Researcher: The binder covers a mostly helical surface of a Caudoviricetes virion structural protein, where hydrophobic side chains lie among charged residues and flanking loops.

The target sequence is: MQRLARIKAEHLLMNQGLRKALDFYDRHAAAHTLYTRDFALNVVLTSHAMLNIESGPQVDINLLLASLFLRLPTSSDYNFKHTVDVTRSFFKQNPITGNGERVLAYILDQETEMRPVTDMGSVLHDAEILTFLIQPPSSIIEYVRGKTGHDVESSRLFLERIVVSQVMYTSLGRSMLRDLSASILIDLRS

The starting design, an 85-residue minibinder, is: MKLLKIFERRYSEIRKRYDESDSPEDVWDALFRVVYKLLFNVDPELMRKAFSVFLEFLREGKFGNIEEIFEKIRKIVKEYDEENE

Predicted structure:
């Protein structure tokens, strides 16, 4: 994970579409405990790395943009509908940067219990879950506590259940989840 | 507001995907994911109430009563929709 992020960062920073989108992100993102700028960049790097491992070296600007915008917080409470609206606004202002219909399709794939309908929606799903699960468990627990008012132990049980219940849609995502889950569950139960 | 219709549609998707041969825990997890995805990003009070329903069954390891869990949460969502017309 860490080595993949380093290798890919230099190549991605040269992409003008991604830089334009990151500037837009920085103007619109609110402060959020979990869905930070670093979180968004880690989704970008993880999804890019997963695509390149599965399908060979490439840059898919639409996957990068979907990854960046998926968890763009418009307030201290994340709102999926508002994030979709802000993403639409980006493409109204930047109609030649990537393909807005594809980017929105990948983001909207995240809203259903059914399998994503797009291949890149599957990659994005798995990348976001892996990025979420590598966050410090205490940070995730505090977010759940703050949002719900439940105590620490109840919030820990919630996170444990999120971890054990994940469904991954790529072969690589399933493999990476297996390795990560054992470590996380030990941490949550201690 | 149409939160109830979305929730009922998501539950219908679970019923189409899973059948009697599937583990009750897998079906429970599918409903849990639907509720968490749907409510995590809507309203903290809804999330708290729905999560409390799941906690009741989770603490005792009771995964088999999926329809009871669905109906309890459906009632909570319905009341929310009515209050926020």

Modeller: The structures and outcomes we discuss are a model's predictions, plausible but unverified by measurement. Each step edits the best design so far, which we call the template.

Researcher: Can E25A, in binder helix 2, be regarded as beneficial for engaging the target?

Modeller: No, it is predicted to be detrimental, so the template stays. E25 forms a salt bridge with target R161, which alanine cannot do, and the variant has no reliable placement on the target.

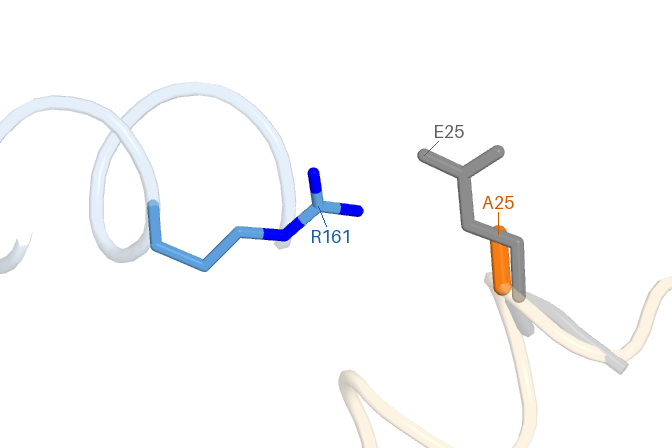
E25A is overlaid on the template's pose near target R161, with the old side chain gray, the new one orange and the target blue. Each close-up shows one of several predicted models, with close polar atoms joined by dashes; only those that persist from model to model count as bonds in the text.

Researcher: Does I6R/D29N, in helices 1 and 2, improve affinity?

Modeller: Yes, predicted affinity improves greatly, and this becomes the template. I6 has no stable contact, whereas R6 forms a salt bridge with target E113 and a hydrogen bond to the backbone of target E111. N29 replaces D29's salt bridge to target R161 with a hydrogen bond and still rests against target S165. Binder R33 leaves target E113 and bonds to target Y169. Arginine plausibly suits this acidic patch, but the edits share the credit.

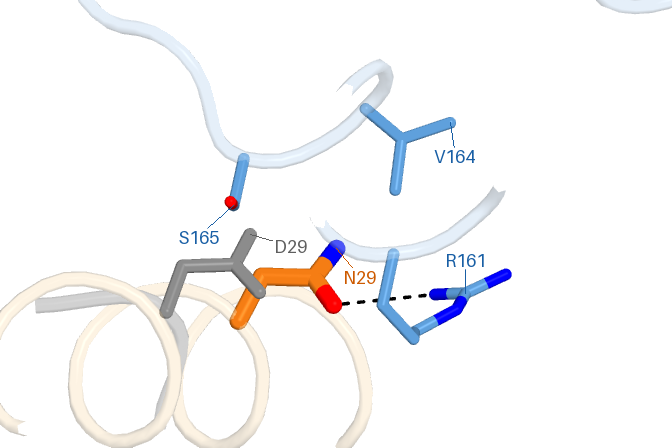
D29N is shown with target R161, V164 and S165.

Researcher: Following L55N/L58T in helix 3, how does the binder compare with the template?

Modeller: It is predicted to bind far worse. L55 lies against target H150, S154 and F158, and L58 against target F158 and R161. The variant's position is uncertain, but polar replacements probably cover this patch poorly.

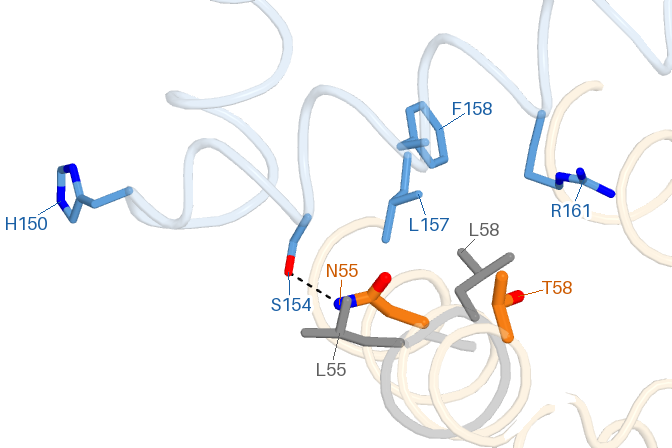
L55N/L58T is shown with target H150, S154, L157, F158 and R161.

Researcher: Would F54M, also in helix 3, make a stronger or weaker binder?

Modeller: Weaker, by prediction. F54 only grazes target F158, and M54 makes no lasting contact. Binder L55 gains contact with target L157 while binder F63 loses its packing against target R161. The ring may support neighbouring side chains, though the contacts leave the cause unclear.

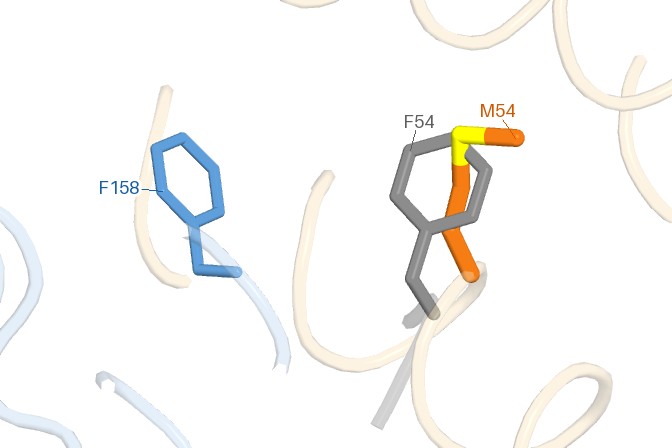
F54M is shown with target F158.

Researcher: Is F51W, in the same helix, beneficial?

Modeller: Yes, the predicted benefit is large, and it joins the template. F51 touches target T148 and F158. W51 keeps both, reaches target L157 and R161, and hydrogen-bonds to target S154. The larger indole ring seems to fill the site better while offering a hydrogen-bond donor that phenylalanine lacks. Elsewhere, binder R9 gains a salt bridge to target E113, and binder N41 a hydrogen bond to target Y35.

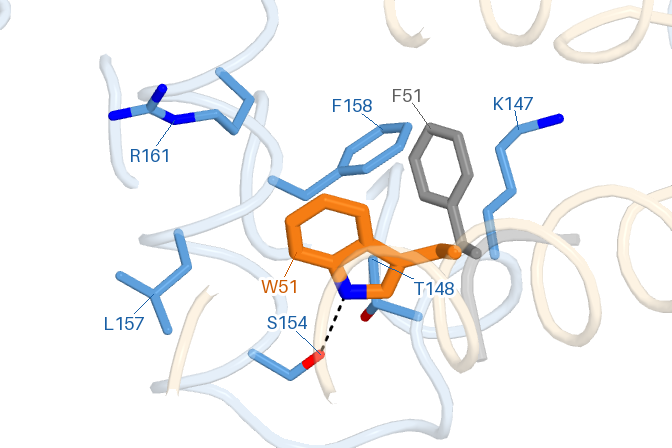
F51W is shown with target T148, S154, L157, F158 and R161.

Researcher: Does R59V, further along helix 3, improve affinity?

Modeller: No, computed affinity drops sharply. R59 forms a salt bridge with target D151. Valine has neither the charge nor the reach, which may be why the model cannot place this variant reliably.

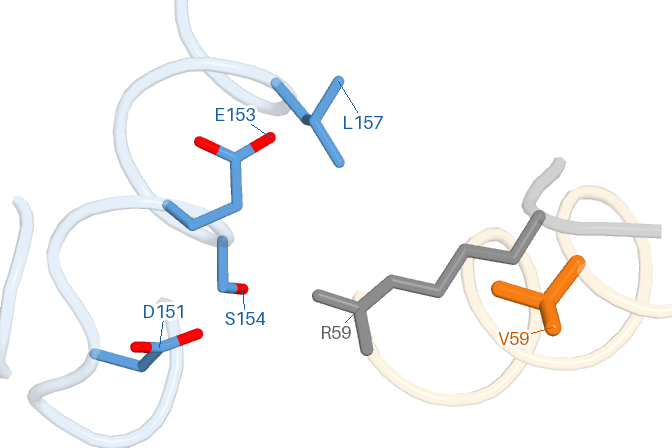
R59V is overlaid on the template's pose near target D151, E153, S154 and L157.

Researcher: How does the binder compare after Y36N, in helix 2?

Modeller: It is expected to bind far worse than the template. Y36 sits against target F158 and I162, while N36 holds no stable contact. The binder shifts, and its F40 loses target V144 and F158. Asparagine is probably too small and polar for this hydrophobic surface.

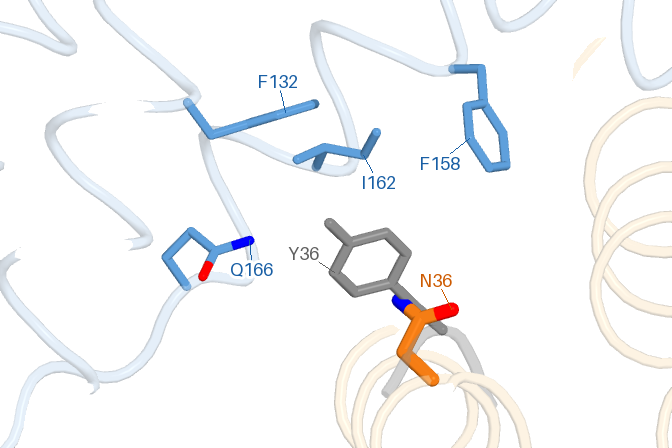
Y36N is shown with target F132, F158, I162 and Q166.

Researcher: With E25D, would you call the binder stronger or weaker?

Modeller: Weaker, in the model. Aspartate keeps the charge but is a methylene shorter, and the salt bridge to target R161 disappears. Together with E25A, this step suggests that position 25 needs both charge and reach.

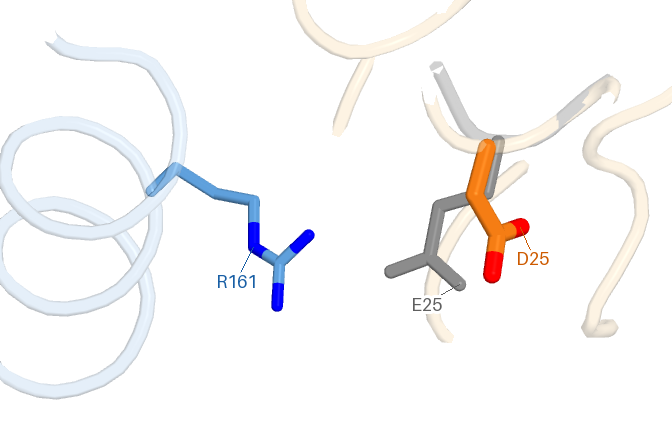
E25D is shown with target R161.

Researcher: Can F32Q/R48Y, in helices 2 and 3, be considered beneficial?

Modeller: No, it is predicted to be highly detrimental. F32 nestles among target F158, R161 and I162. R48 runs along target K147, T148 and G149, with a hydrogen bond between its backbone and that of K147. No dependable arrangement emerges for the variant. Lost aromatic packing at 32 is a plausible cause, but either edit could be responsible.

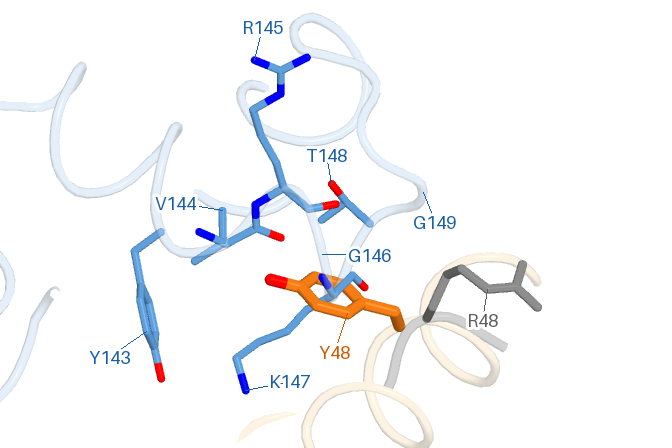
R48Y is overlaid on the template's pose near target Y143 through G149.

Researcher: Does N29E/R33H, in helix 2, raise affinity?

Modeller: No, modelled affinity falls steeply. N29 hydrogen-bonds to target R161, and R33 to target H125 and Y169. Histidine may be too short to replace arginine there, but the variant's placement is uncertain and the edits cannot be separated.

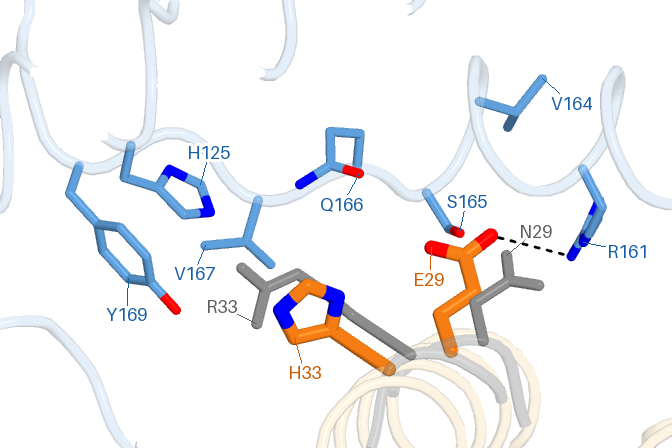
N29E/R33H is shown with target H125, R161, S165, V167 and Y169.

Researcher: Following E25F/R48T, how does binding compare with the template's?

Modeller: It is predicted to be much worse. F25 loses the salt bridge to target R161. T48 hydrogen-bonds to the backbone of target G146 and K147, but gives up arginine's packing along target K147 to G149. The lost bridge fits the earlier steps at 25, and the shorter side chain at 48 may add to the cost.

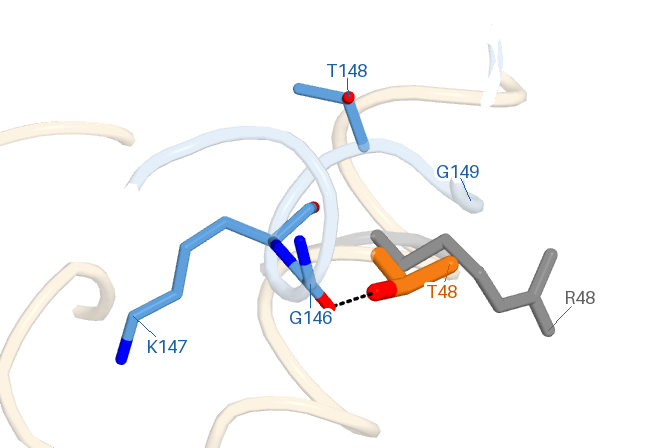
R48T is shown with target G146, K147, T148 and G149.

Researcher: Would P44L/L55V, in helix 3, give a stronger or weaker binder?

Modeller: Weaker, the model predicts. L44 settles against target G146 and K147, which proline only brushes, and V55 skims target S154 and L157 as leucine does. Those contacts do not explain the decline. Further away, binder R6 and R9 lose their salt bridges to target E113, which may matter more.

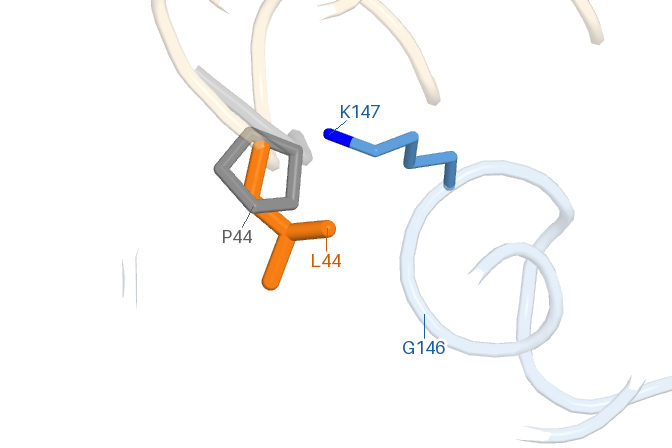
P44L is shown with target G146 and K147.

Researcher: Is K37E, in helix 2, beneficial for engaging the target?

Modeller: No, it is computed to be very detrimental. K37 makes only glancing contact with target Q110 and H125, yet the variant cannot be positioned with confidence. Target E111 and E113 lie in that region, so charge repulsion is a reasonable guess.

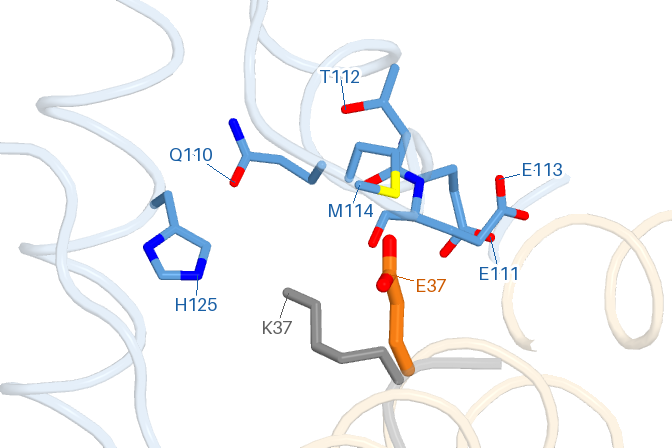
K37E is overlaid on the template's pose near target Q110, E111, E113 and H125.

Researcher: Does F63M, in the loop after helix 3, improve affinity?

Modeller: No, predicted affinity drops greatly. Both side chains merely brush target R161, so direct contact explains little. Binder L58 loses target R161, and binder R9 its bridge to target E113. Perhaps the ring helps hold the binder in shape.

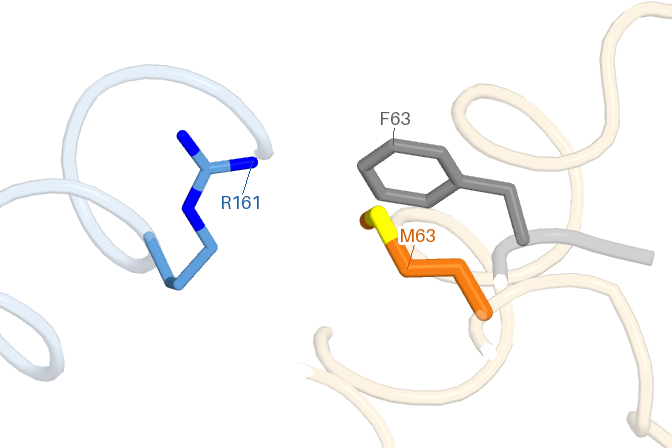
F63M is shown with target R161.

Researcher: How does F40Y/L58F, in helices 2 and 3, compare with the template?

Modeller: It is expected to bind far worse. F40 fits against target Y143, V144, K147 and F158, and L58 against target R161. The variant has no trustworthy pose. Both edits add bulk, so crowding at either site is possible.

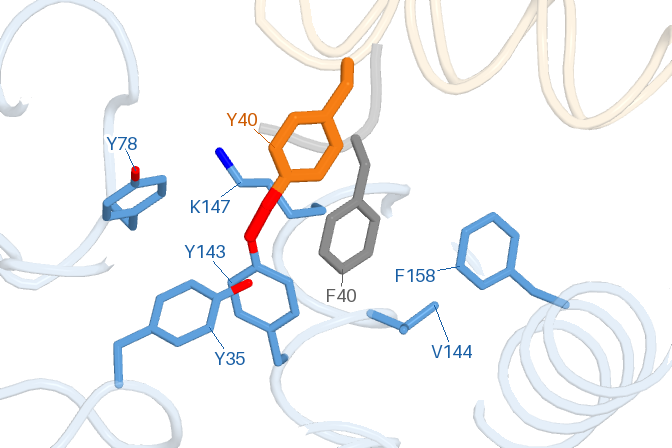
F40Y is shown with target Y35, Y78, Y143, V144, K147 and F158.

Researcher: If N29F/L58I were made, would the binder be stronger or weaker?

Modeller: Much weaker, by prediction. Phenylalanine cannot supply N29's hydrogen bond to target R161, and isoleucine's different branching may disturb L58's fit against the same residue. With the variant's placement unresolved, both explanations are tentative.

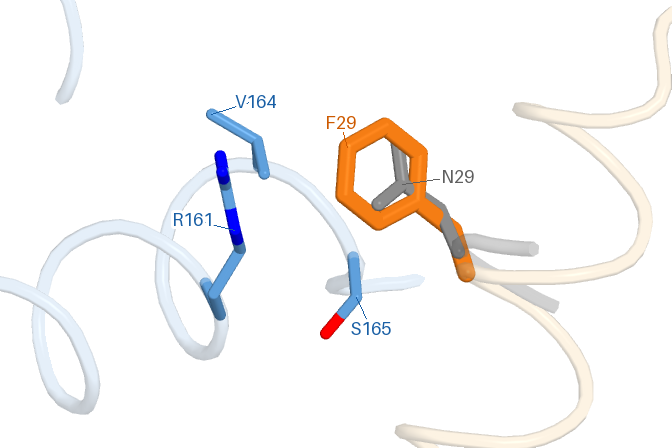
N29F is shown with target R161, V164 and S165.

Researcher: Can R10A/W28Y, in helices 1 and 2, be regarded as beneficial?

Modeller: Yes, it is predicted to be beneficial and becomes the template. A10 still touches target E113 but gives up R10's hydrogen bond to that residue's backbone and its contact with target M114. Y28 lies against target R161 as W28 does, while binder L58 loses that contact. These changes do not explain the gain, and neither edit can be credited alone.

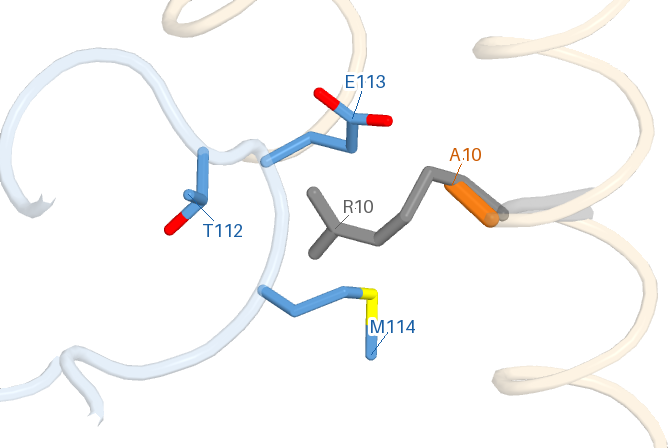
R10A is shown with target T112, E113 and M114.

Researcher: Which design is best overall?

Modeller: The one carrying I6R/R10A/W28Y/D29N/F51W. It is predicted to bind far better than the start, with a confidently modelled interface.

Its sequence is: MKLLKRFERAYSEIRKRYDESDSPEDVYNALFRVVYKLLFNVDPELMRKAWSVFLEFLREGKFGNIEEIFEKIRKIVKEYDEENE

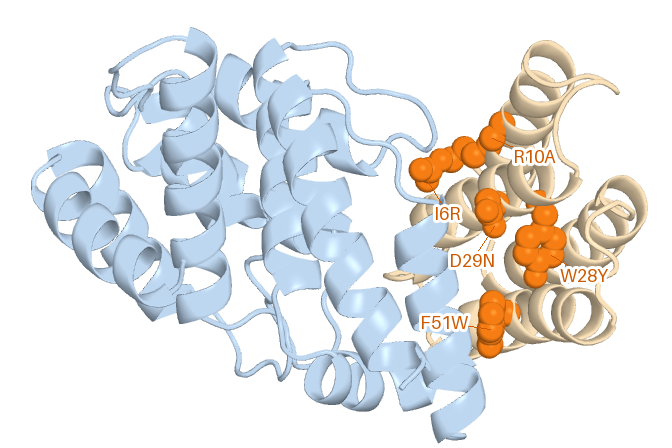
The final complex shows the target in pale blue and the binder in pale orange, with side chains that differ from the start as orange spheres.

Researcher: What does this target want from a binder?

Modeller: The predictions favor aromatic coverage around target F158, supplied by binder F32, Y36, F40 and W51. Single edits support tyrosine over asparagine at 36 and tryptophan over phenylalanine at 51. Around target R161, they favor a glutamate at binder position 25, accompanied by Y28 and N29, each of which arrives in a paired edit.

At the edges, the favored designs offer arginines: binder R6 and R9 for target E113, binder R33 for target V167 and Y169, and binder R48 along target K147 to G149. The predictions also favor keeping binder K37, F54, R59 and F63, although none is a main contact in the final complex. They argue against shortening the acid at 25 or reversing the charge at 37 and, less certainly because those edits are paired, against polar replacements at 32, 55 and 58 or extra bulk at 29, 40 and 58.